# Substitutions in a minibinder against DinB

The target was the damage-inducible protein DinB from Flavobacteriaceae.

Target sequence: MRKSSISKGEYGDFYQRYIHLAGDGSIHSELKNSGERIYKLFAALSSEEWERRYAPEKWSLKEMLCHIIDTERVFSFRAFWVSRSSEIALPGFDQDAFLLQSGVEHRTTDSLLSEYHDVRSQTRKLFESFSEEQLLRTGEASGAPLSVRAAGYIICGHEQWHLQIVKDRYLH

Starting minibinder: MEEITDEEVERFLANFPAIRRIAEAYARSGSGGEAEEEEFRELEEDFRERMFMRGGNDEVTRRILRAILEKYRRLRRARRR

This is the structural model for those sequences.
Amino acid sequence: MRKSSISKGEYGDFYQRYIHLAGDGSIHSELKNSGERIYKLFAALSSEEWERRYAPEKWSLKEMLCHIIDTERVFSFRAFWVSRSSEIALPGFDQDAFLLQSGVEHRTTDSLLSEYHDVRSQTRKLFESFSEEQLLRTGEASGAPLSVRAAGYIICGHEQWHLQIVKDRYLH
Amino acid sequence: MEEITDEEVERFLANFPAIRRIAEAYARSGSGGEAEEEEFRELEEDFRERMFMRGGNDEVTRRILRAILEKYRRLRRARRR
């Protein structure tokens, strides 16, 4: 299953940027490779870099990793649900409210890194379980179409989007 | 057909304090030229992710998003004189 076979009817237009940023490999290889890139970058951060914001209103890198984890959980849940049923529309989420309620300020960076790793491991196992027919199943989330396979590539592209911001604005 | 007023924008932003904070920081910057254009693009991307993740794919929400972006771009450019 290749990214290029995903049709525009499988995701809301906004997510096209994330689909484009995901690599061209299989969902399985992209979940692995993209996850390794995120983990490697964040694991190498100094204590100062973890707390760095490039402006007062912008997230710290600690908050950004928490947001990346939250988003993966949401899209993995959507992939799971749509693979089982498309009878209901799944809700959107308020990423700022999620972060405010996350308790991230009390988390250690080691616990966040461990959580990222474990969440990605679960996402990979979920996607390994899907048949080709299940990967094509399409439901509705956040008021837009979403297929199981599109959700997998969106997880990868979304975190790559944020990784580029980290490189460009936080780390030079 | 109906134009989005500044009052409608403010009512919308009352429910989105993070978006308001980011937009106000954009408007307070004195940088012009390429810096302004790059920062506007970042503002747009911050807005779009937040709105679309919440379910903001309907026409009314898209019009409000555009009106907010236009308002704060005008405010920033007016401050530069």

All structures and binding outcomes described here came from computation, and none was measured.

## 1. p.Arg50Lys

The starting design served as the first reference for comparison. In its third helix, p.Arg50Lys replaced an arginine that lay against target Gln95 and Asp96 and formed a salt bridge with the latter. Predicted affinity fell sharply. No reliable binding arrangement emerged. Since lysine kept the positive charge, arginine's longer reach or its flat, hydrogen-bonding guanidinium group probably mattered.

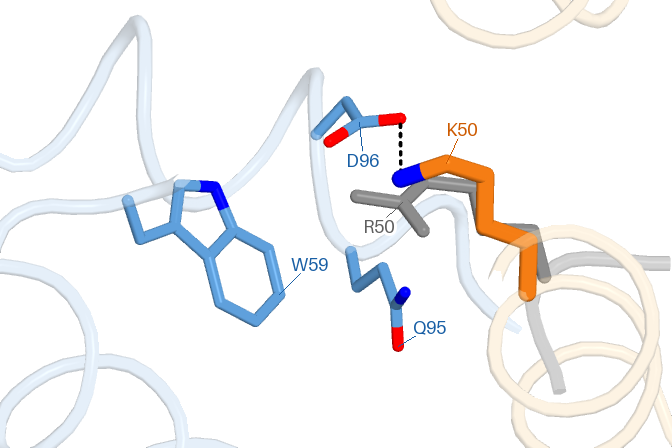
The site of p.Arg50Lys near target Trp59, Gln95 and Asp96, with the old side chain gray, the new one orange and target residues blue. Only one of the repeated predictions is pictured each time, with dashes for its possible hydrogen bonds; the text counts only contacts that most of the models share.

## 2. p.Glu49Tyr

The substitution p.Glu49Tyr removed the neighbouring glutamate, which touched target Phe14 and Gln95 and hydrogen-bonded to target His67, His158 and His162. It was predicted to be severely damaging, and the binder could not be placed with confidence. A bulky, neutral phenol was probably a poor replacement for a compact carboxylate among the histidines.

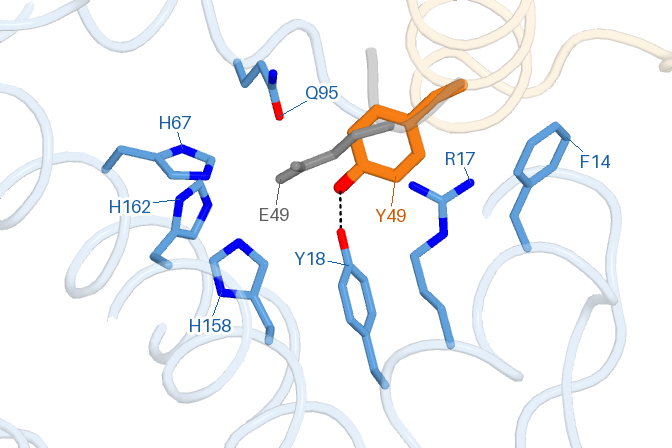
The site of p.Glu49Tyr beside target His67, His158 and His162.

## 3. p.Arg50His

With p.Arg50His, an imidazole replaced the arginine paired with target Asp96. This was predicted to diminish binding greatly, leaving the complex's geometry uncertain. Histidine, being shorter and mostly uncharged, was unlikely to reproduce the salt bridge.

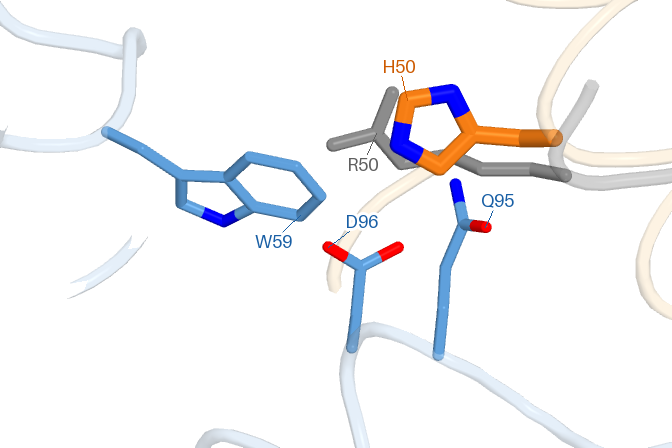
The site of p.Arg50His with target Trp59, Gln95 and Asp96.

## 4. p.Arg54Leu

Further along helix 3, p.Arg54Leu replaced an arginine that rested on target Asp94 and formed a salt bridge with it. Predicted affinity fell steeply, and no dependable model of the complex resulted. Leucine could not pair with the aspartate, an attraction on which the starting design may have relied.

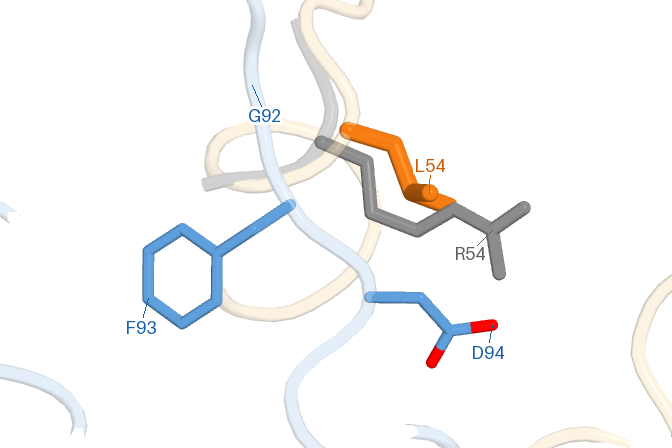
The site of p.Arg54Leu beside target Gly92, Phe93 and Asp94.

## 5. p.Arg48Glu

The substitution p.Arg48Glu reversed the charge of a helix 3 residue that touched target Phe14 and sat near the likewise positive target Arg17. It was predicted to boost binding, and the variant became the reference. Glu48 kept the contact with Phe14 and formed a salt bridge with Arg17, while binder Glu45 lost its own bridge to that residue. Turning repulsion into attraction was the likely benefit.

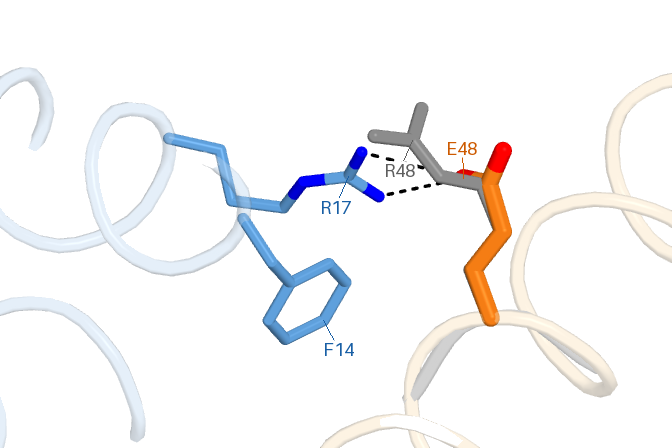
The site of p.Arg48Glu with target Phe14 and Arg17.

## 6. p.Arg50Phe

In the new reference, p.Arg50Phe put an aromatic ring in place of the arginine contacting target Gln95 and Asp96. The change was expected to reduce affinity drastically. Again the binder found no convincing position, suggesting that a flat, bulky group was insufficient without arginine's charge and hydrogen-bond donors.

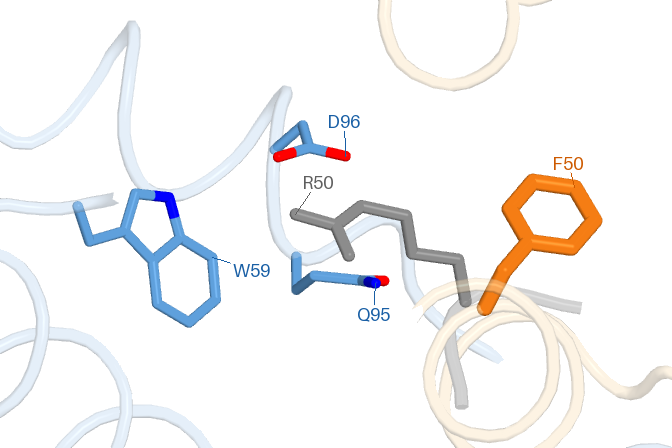
The site of p.Arg50Phe near target Trp59, Gln95 and Asp96.

## 7. p.Ala18Pro

In helix 2, p.Ala18Pro altered a small residue lying against target Asp96. It was predicted to be tolerated, with essentially unchanged binding, and was not carried forward. Proline maintained the contact, although binder Asn57 lost its hydrogen bond to the backbone of target Ser142. Proline often disturbs helices, but here its compact ring apparently served as well as alanine.

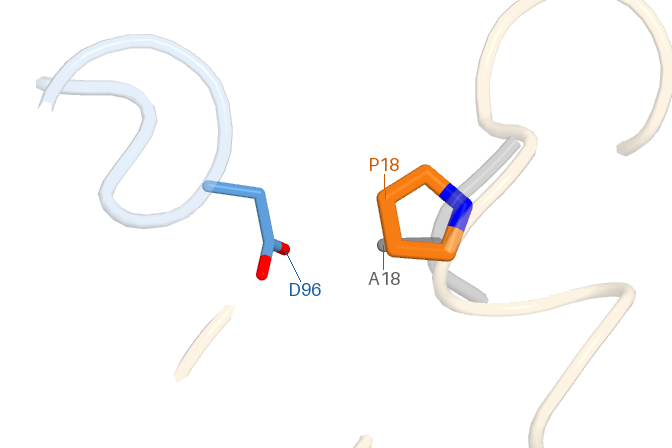
The site of p.Ala18Pro beside target Asp96.

## 8. p.Ala18Arg, p.Glu42Val, p.Glu48Trp and p.Arg50Gly

This trial combined p.Ala18Arg, p.Glu42Val, p.Glu48Trp and p.Arg50Gly. Binder Ala18 had touched target Asp96, while Glu42, Glu48 and Arg50 in helix 3 had formed salt bridges with target Arg169, Arg17 and Asp96, respectively. Together, the substitutions were predicted to be highly damaging.

Arg18 paired with Asp96 and reached target Glu57 and Trp59, and Val42 met target Tyr54 and Lys58. Trp48 retained only the contact with target Phe14, and Gly50 merely grazed target Gln95. New salt bridges joined binder Arg21 to Glu57 and binder Glu38 to Arg169, although binder Arg41 also approached the like-charged Arg169. The additions apparently failed to offset the losses, but no single substitution could be blamed.

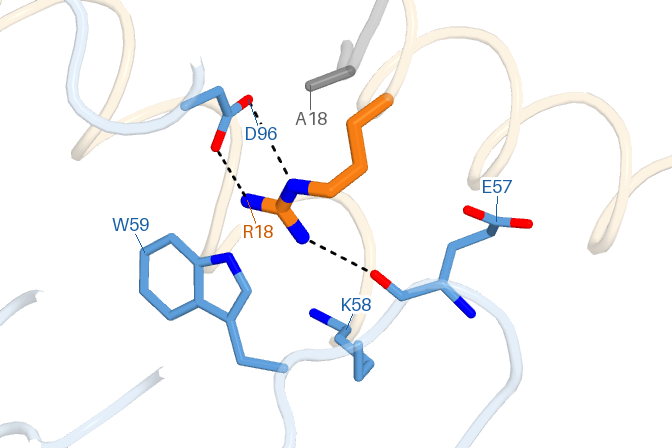
The site of p.Ala18Arg with target Glu57, Lys58, Trp59 and Asp96.

## 9. p.Met53Asn

The substitution p.Met53Asn replaced a helix 3 methionine nestled against target Tyr15, Phe75 and Phe93, with backbone hydrogen bonds to target Phe93 and Ser142. Predicted affinity rose, making this variant the reference.

Asn53 gave up Phe75 but preserved the backbone bonds and the packing with Phe93, and it added hydrogen bonds to target Tyr15 and Gln95. The backbone of binder Phe52 also bonded to Tyr15, while binder Glu49 lost a hydrogen bond to target Tyr18. Despite its aromatic lining, the site offered polar partners that a small amide seemed better able to satisfy.

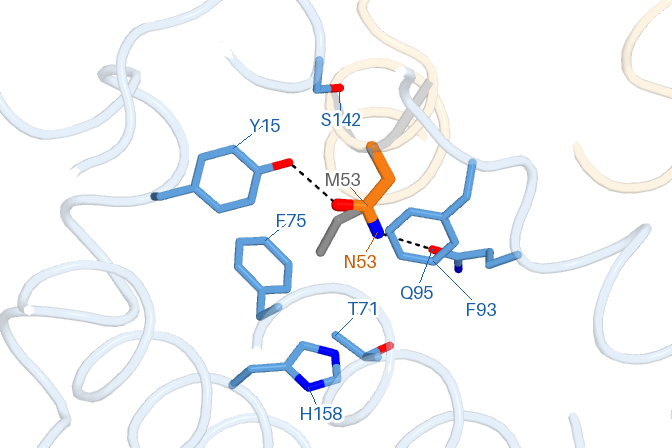
The site of p.Met53Asn among target Tyr15, Phe75, Phe93, Gln95 and Ser142.

## 10. p.Arg54Leu

The substitution p.Arg54Leu was next made in the reference containing Glu48 and Asn53. Here Arg54 paired with target Asp94 and shared a backbone hydrogen bond with target Phe93. Leucine was predicted to diminish binding, though less severely than before. It kept the backbone bond and still touched Asp94, but the salt bridge disappeared, as did the bond between binder Phe52 and target Tyr15. The improved neighbouring contacts may have cushioned the loss.

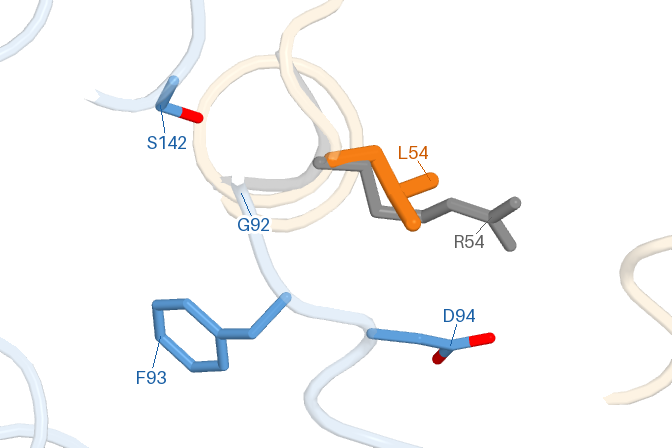
The site of p.Arg54Leu near target Phe93, Asp94 and Ser142.

## 11. p.Arg62Tyr

In helix 4, p.Arg62Tyr changed a residue with no consistent target contact. A large fall in affinity was predicted. Tyrosine made no lasting contact either, so the interface contacts did not explain the result.

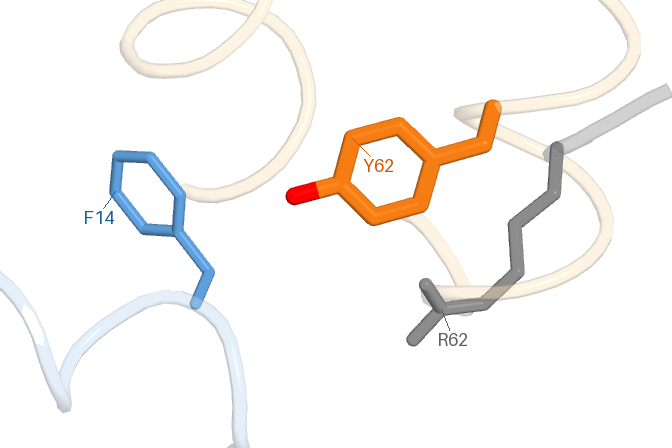
The site of p.Arg62Tyr with target Phe14.

## 12. p.Glu49Arg

With p.Glu49Arg, a positive side chain replaced the glutamate bonded to target His67, His158 and His162. The substitution was expected to reduce affinity greatly. Arg49 touched target Phe14 and hydrogen-bonded to target Gln95, but engaged none of the histidines. Binder Phe52 gained packing against target Gly12, Tyr15 and Ala144, while binder Ile22 lost contact with target Glu57. As with tyrosine, the missing carboxylate was the likeliest cause.

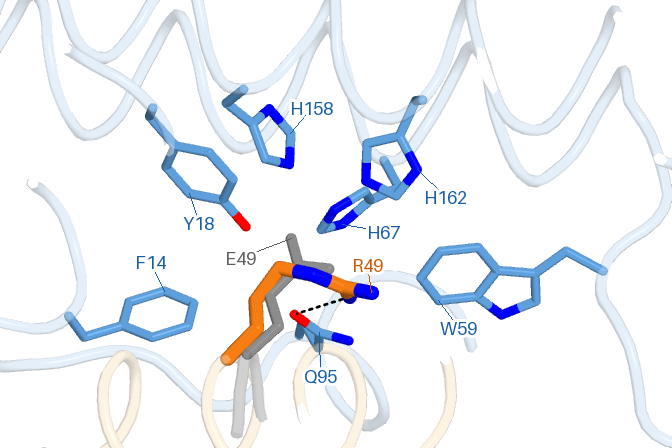
The site of p.Glu49Arg near target Phe14, His67, Gln95, His158 and His162.

## 13. p.Ile22Lys, p.Glu48Phe, p.Glu49Phe and p.Asn53Tyr

The substitutions p.Ile22Lys, p.Glu48Phe, p.Glu49Phe and p.Asn53Tyr were introduced together. Binder Ile22, in helix 2, had touched target Glu57. Binder Glu48 had paired with target Arg17, Glu49 had bonded to the target histidines, and Asn53 to target Tyr15 and Gln95. Predicted affinity fell heavily, and no credible complex emerged. Crowding aromatic rings into these polar sites probably disrupted binding, although the individual effects were inseparable.

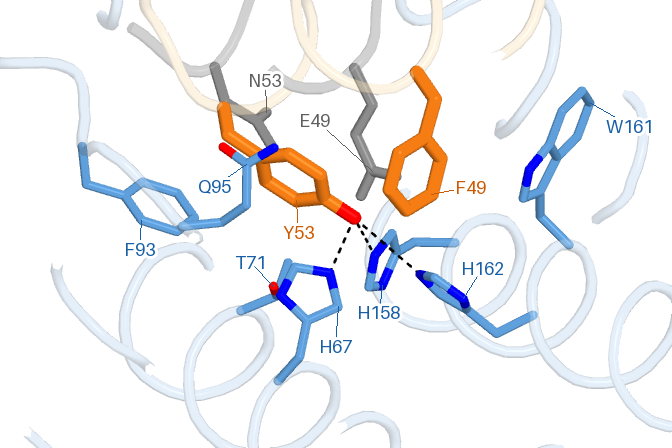
The sites of p.Glu49Phe and p.Asn53Tyr with target His67, Phe93, Gln95, His158 and His162.

## 14. p.Ile22Leu, p.Arg54Leu, p.Asp58Glu and p.Arg62Tyr

This trial joined p.Ile22Leu, p.Arg54Leu, p.Asp58Glu and p.Arg62Tyr. Binder Ile22 had rested on target Glu57 and Arg54 had paired with target Asp94, whereas Asp58 and Arg62 in helix 4 had no stable target partners. The combination was predicted to be advantageous and became the reference.

Leu22 touched both Glu57 and target Lys58. Leu54 kept its packing with Asp94 and its backbone bond to target Phe93, and Tyr62 remained unengaged. The longer Glu58 hydrogen-bonded to the backbone of target Asp13, despite their like charges. Elsewhere, binder Glu42 gained packing against target Arg169, and binder Glu45 formed a salt bridge with it.

Leu54 and Tyr62 had each lowered predicted affinity alone, so the new contacts may have compensated for them or altered their effects. Neither Leu22 nor Glu58 was tested separately, and the gain could be credited only to the set.

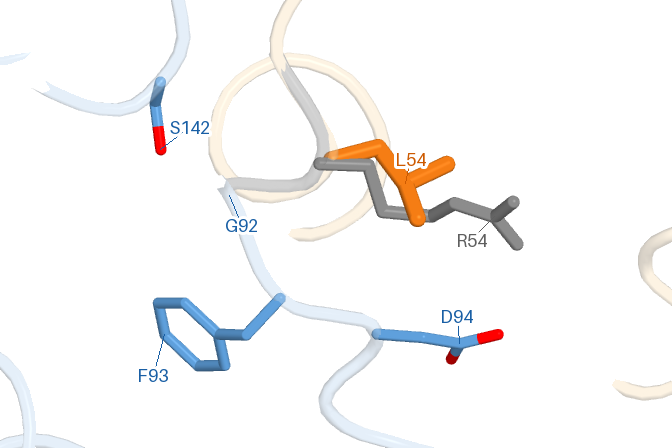
The site of p.Arg54Leu with target Gly92, Phe93, Asp94 and Ser142.

## 15. p.Arg80Gln

Near the end of helix 4, p.Arg80Gln neutralised a residue without a persistent target contact. Predicted affinity held steady, and the reference was retained. Gln80 also stayed clear of the target, which probably explained the tolerance. A new contact between binder Phe16 and target Asp94 brought no evident benefit.

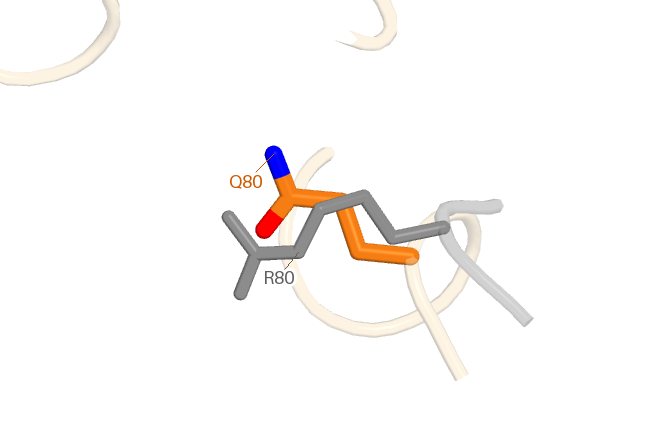
The site of p.Arg80Gln, with no target residue near enough to be drawn.

## 16. p.Glu48Trp

The substitution p.Glu48Trp, now made alone, replaced the glutamate that touched target Phe14 and paired with target Arg17. It was predicted to diminish binding substantially. Trp48 still met Phe14, but the salt bridge was gone, along with the contacts that binder Glu42 and Glu45 had recently gained with target Arg169. A larger nonpolar surface apparently could not replace the complementary charge.

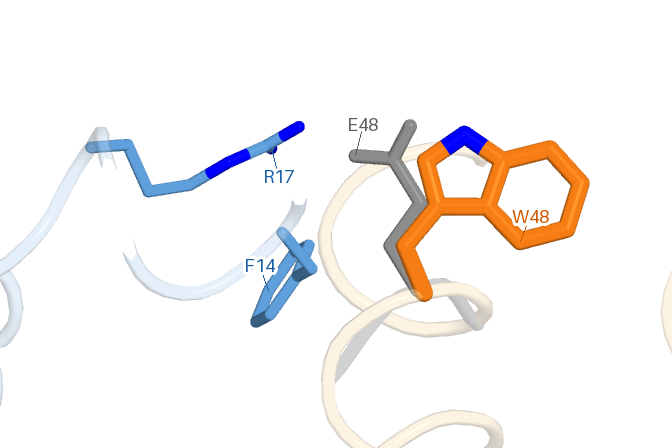
The site of p.Glu48Trp beside target Phe14 and Arg17.

## The best design

The best design came from trial 14 and carried p.Ile22Leu, p.Arg48Glu, p.Met53Asn, p.Arg54Leu, p.Asp58Glu and p.Arg62Tyr. Its predicted affinity was far above that of the starting design, and its interface was modelled with confidence.

Final minibinder: MEEITDEEVERFLANFPAIRRLAEAYARSGSGGEAEEEEFRELEEDFEERMFNLGGNEEVTYRILRAILEKYRRLRRARRR

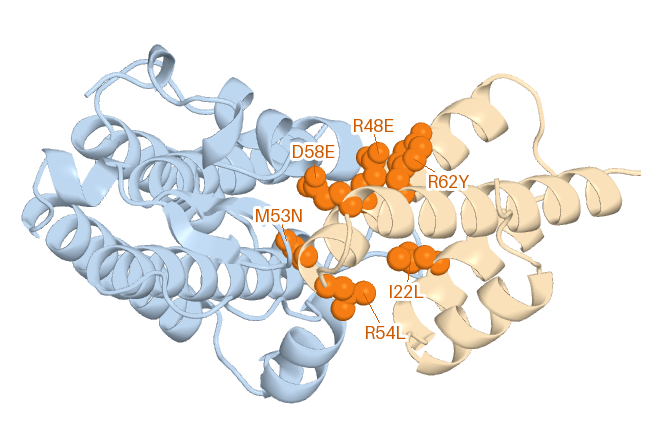
The final complex, with the target pale blue, the binder pale orange and side chains differing from the start as orange spheres.

## What the predictions favored

The predictions favored a polar interface centred on binder helix 3: glutamate at position 48 opposite target Arg17, glutamate at 49 among target His67, His158 and His162, arginine at 50 against target Asp96, and a small amide at 53 for target Tyr15 and Gln95. Acidic residues at 42, 45 and 46 complemented target Arg169 and Lys58, and Phe52 lay against target Phe14, although none of these binder positions was varied alone.

At the edges, the models accepted alanine or proline at 18 and glutamine at 80. Leu22 and Glu58 were supported only in combination with Leu54 and Tyr62, and the latter two were each unfavorable alone. Above all, the predictions argued against aromatic residues at positions 48 to 50, positive charge at 48 or 49, and replacing Arg50 even with lysine.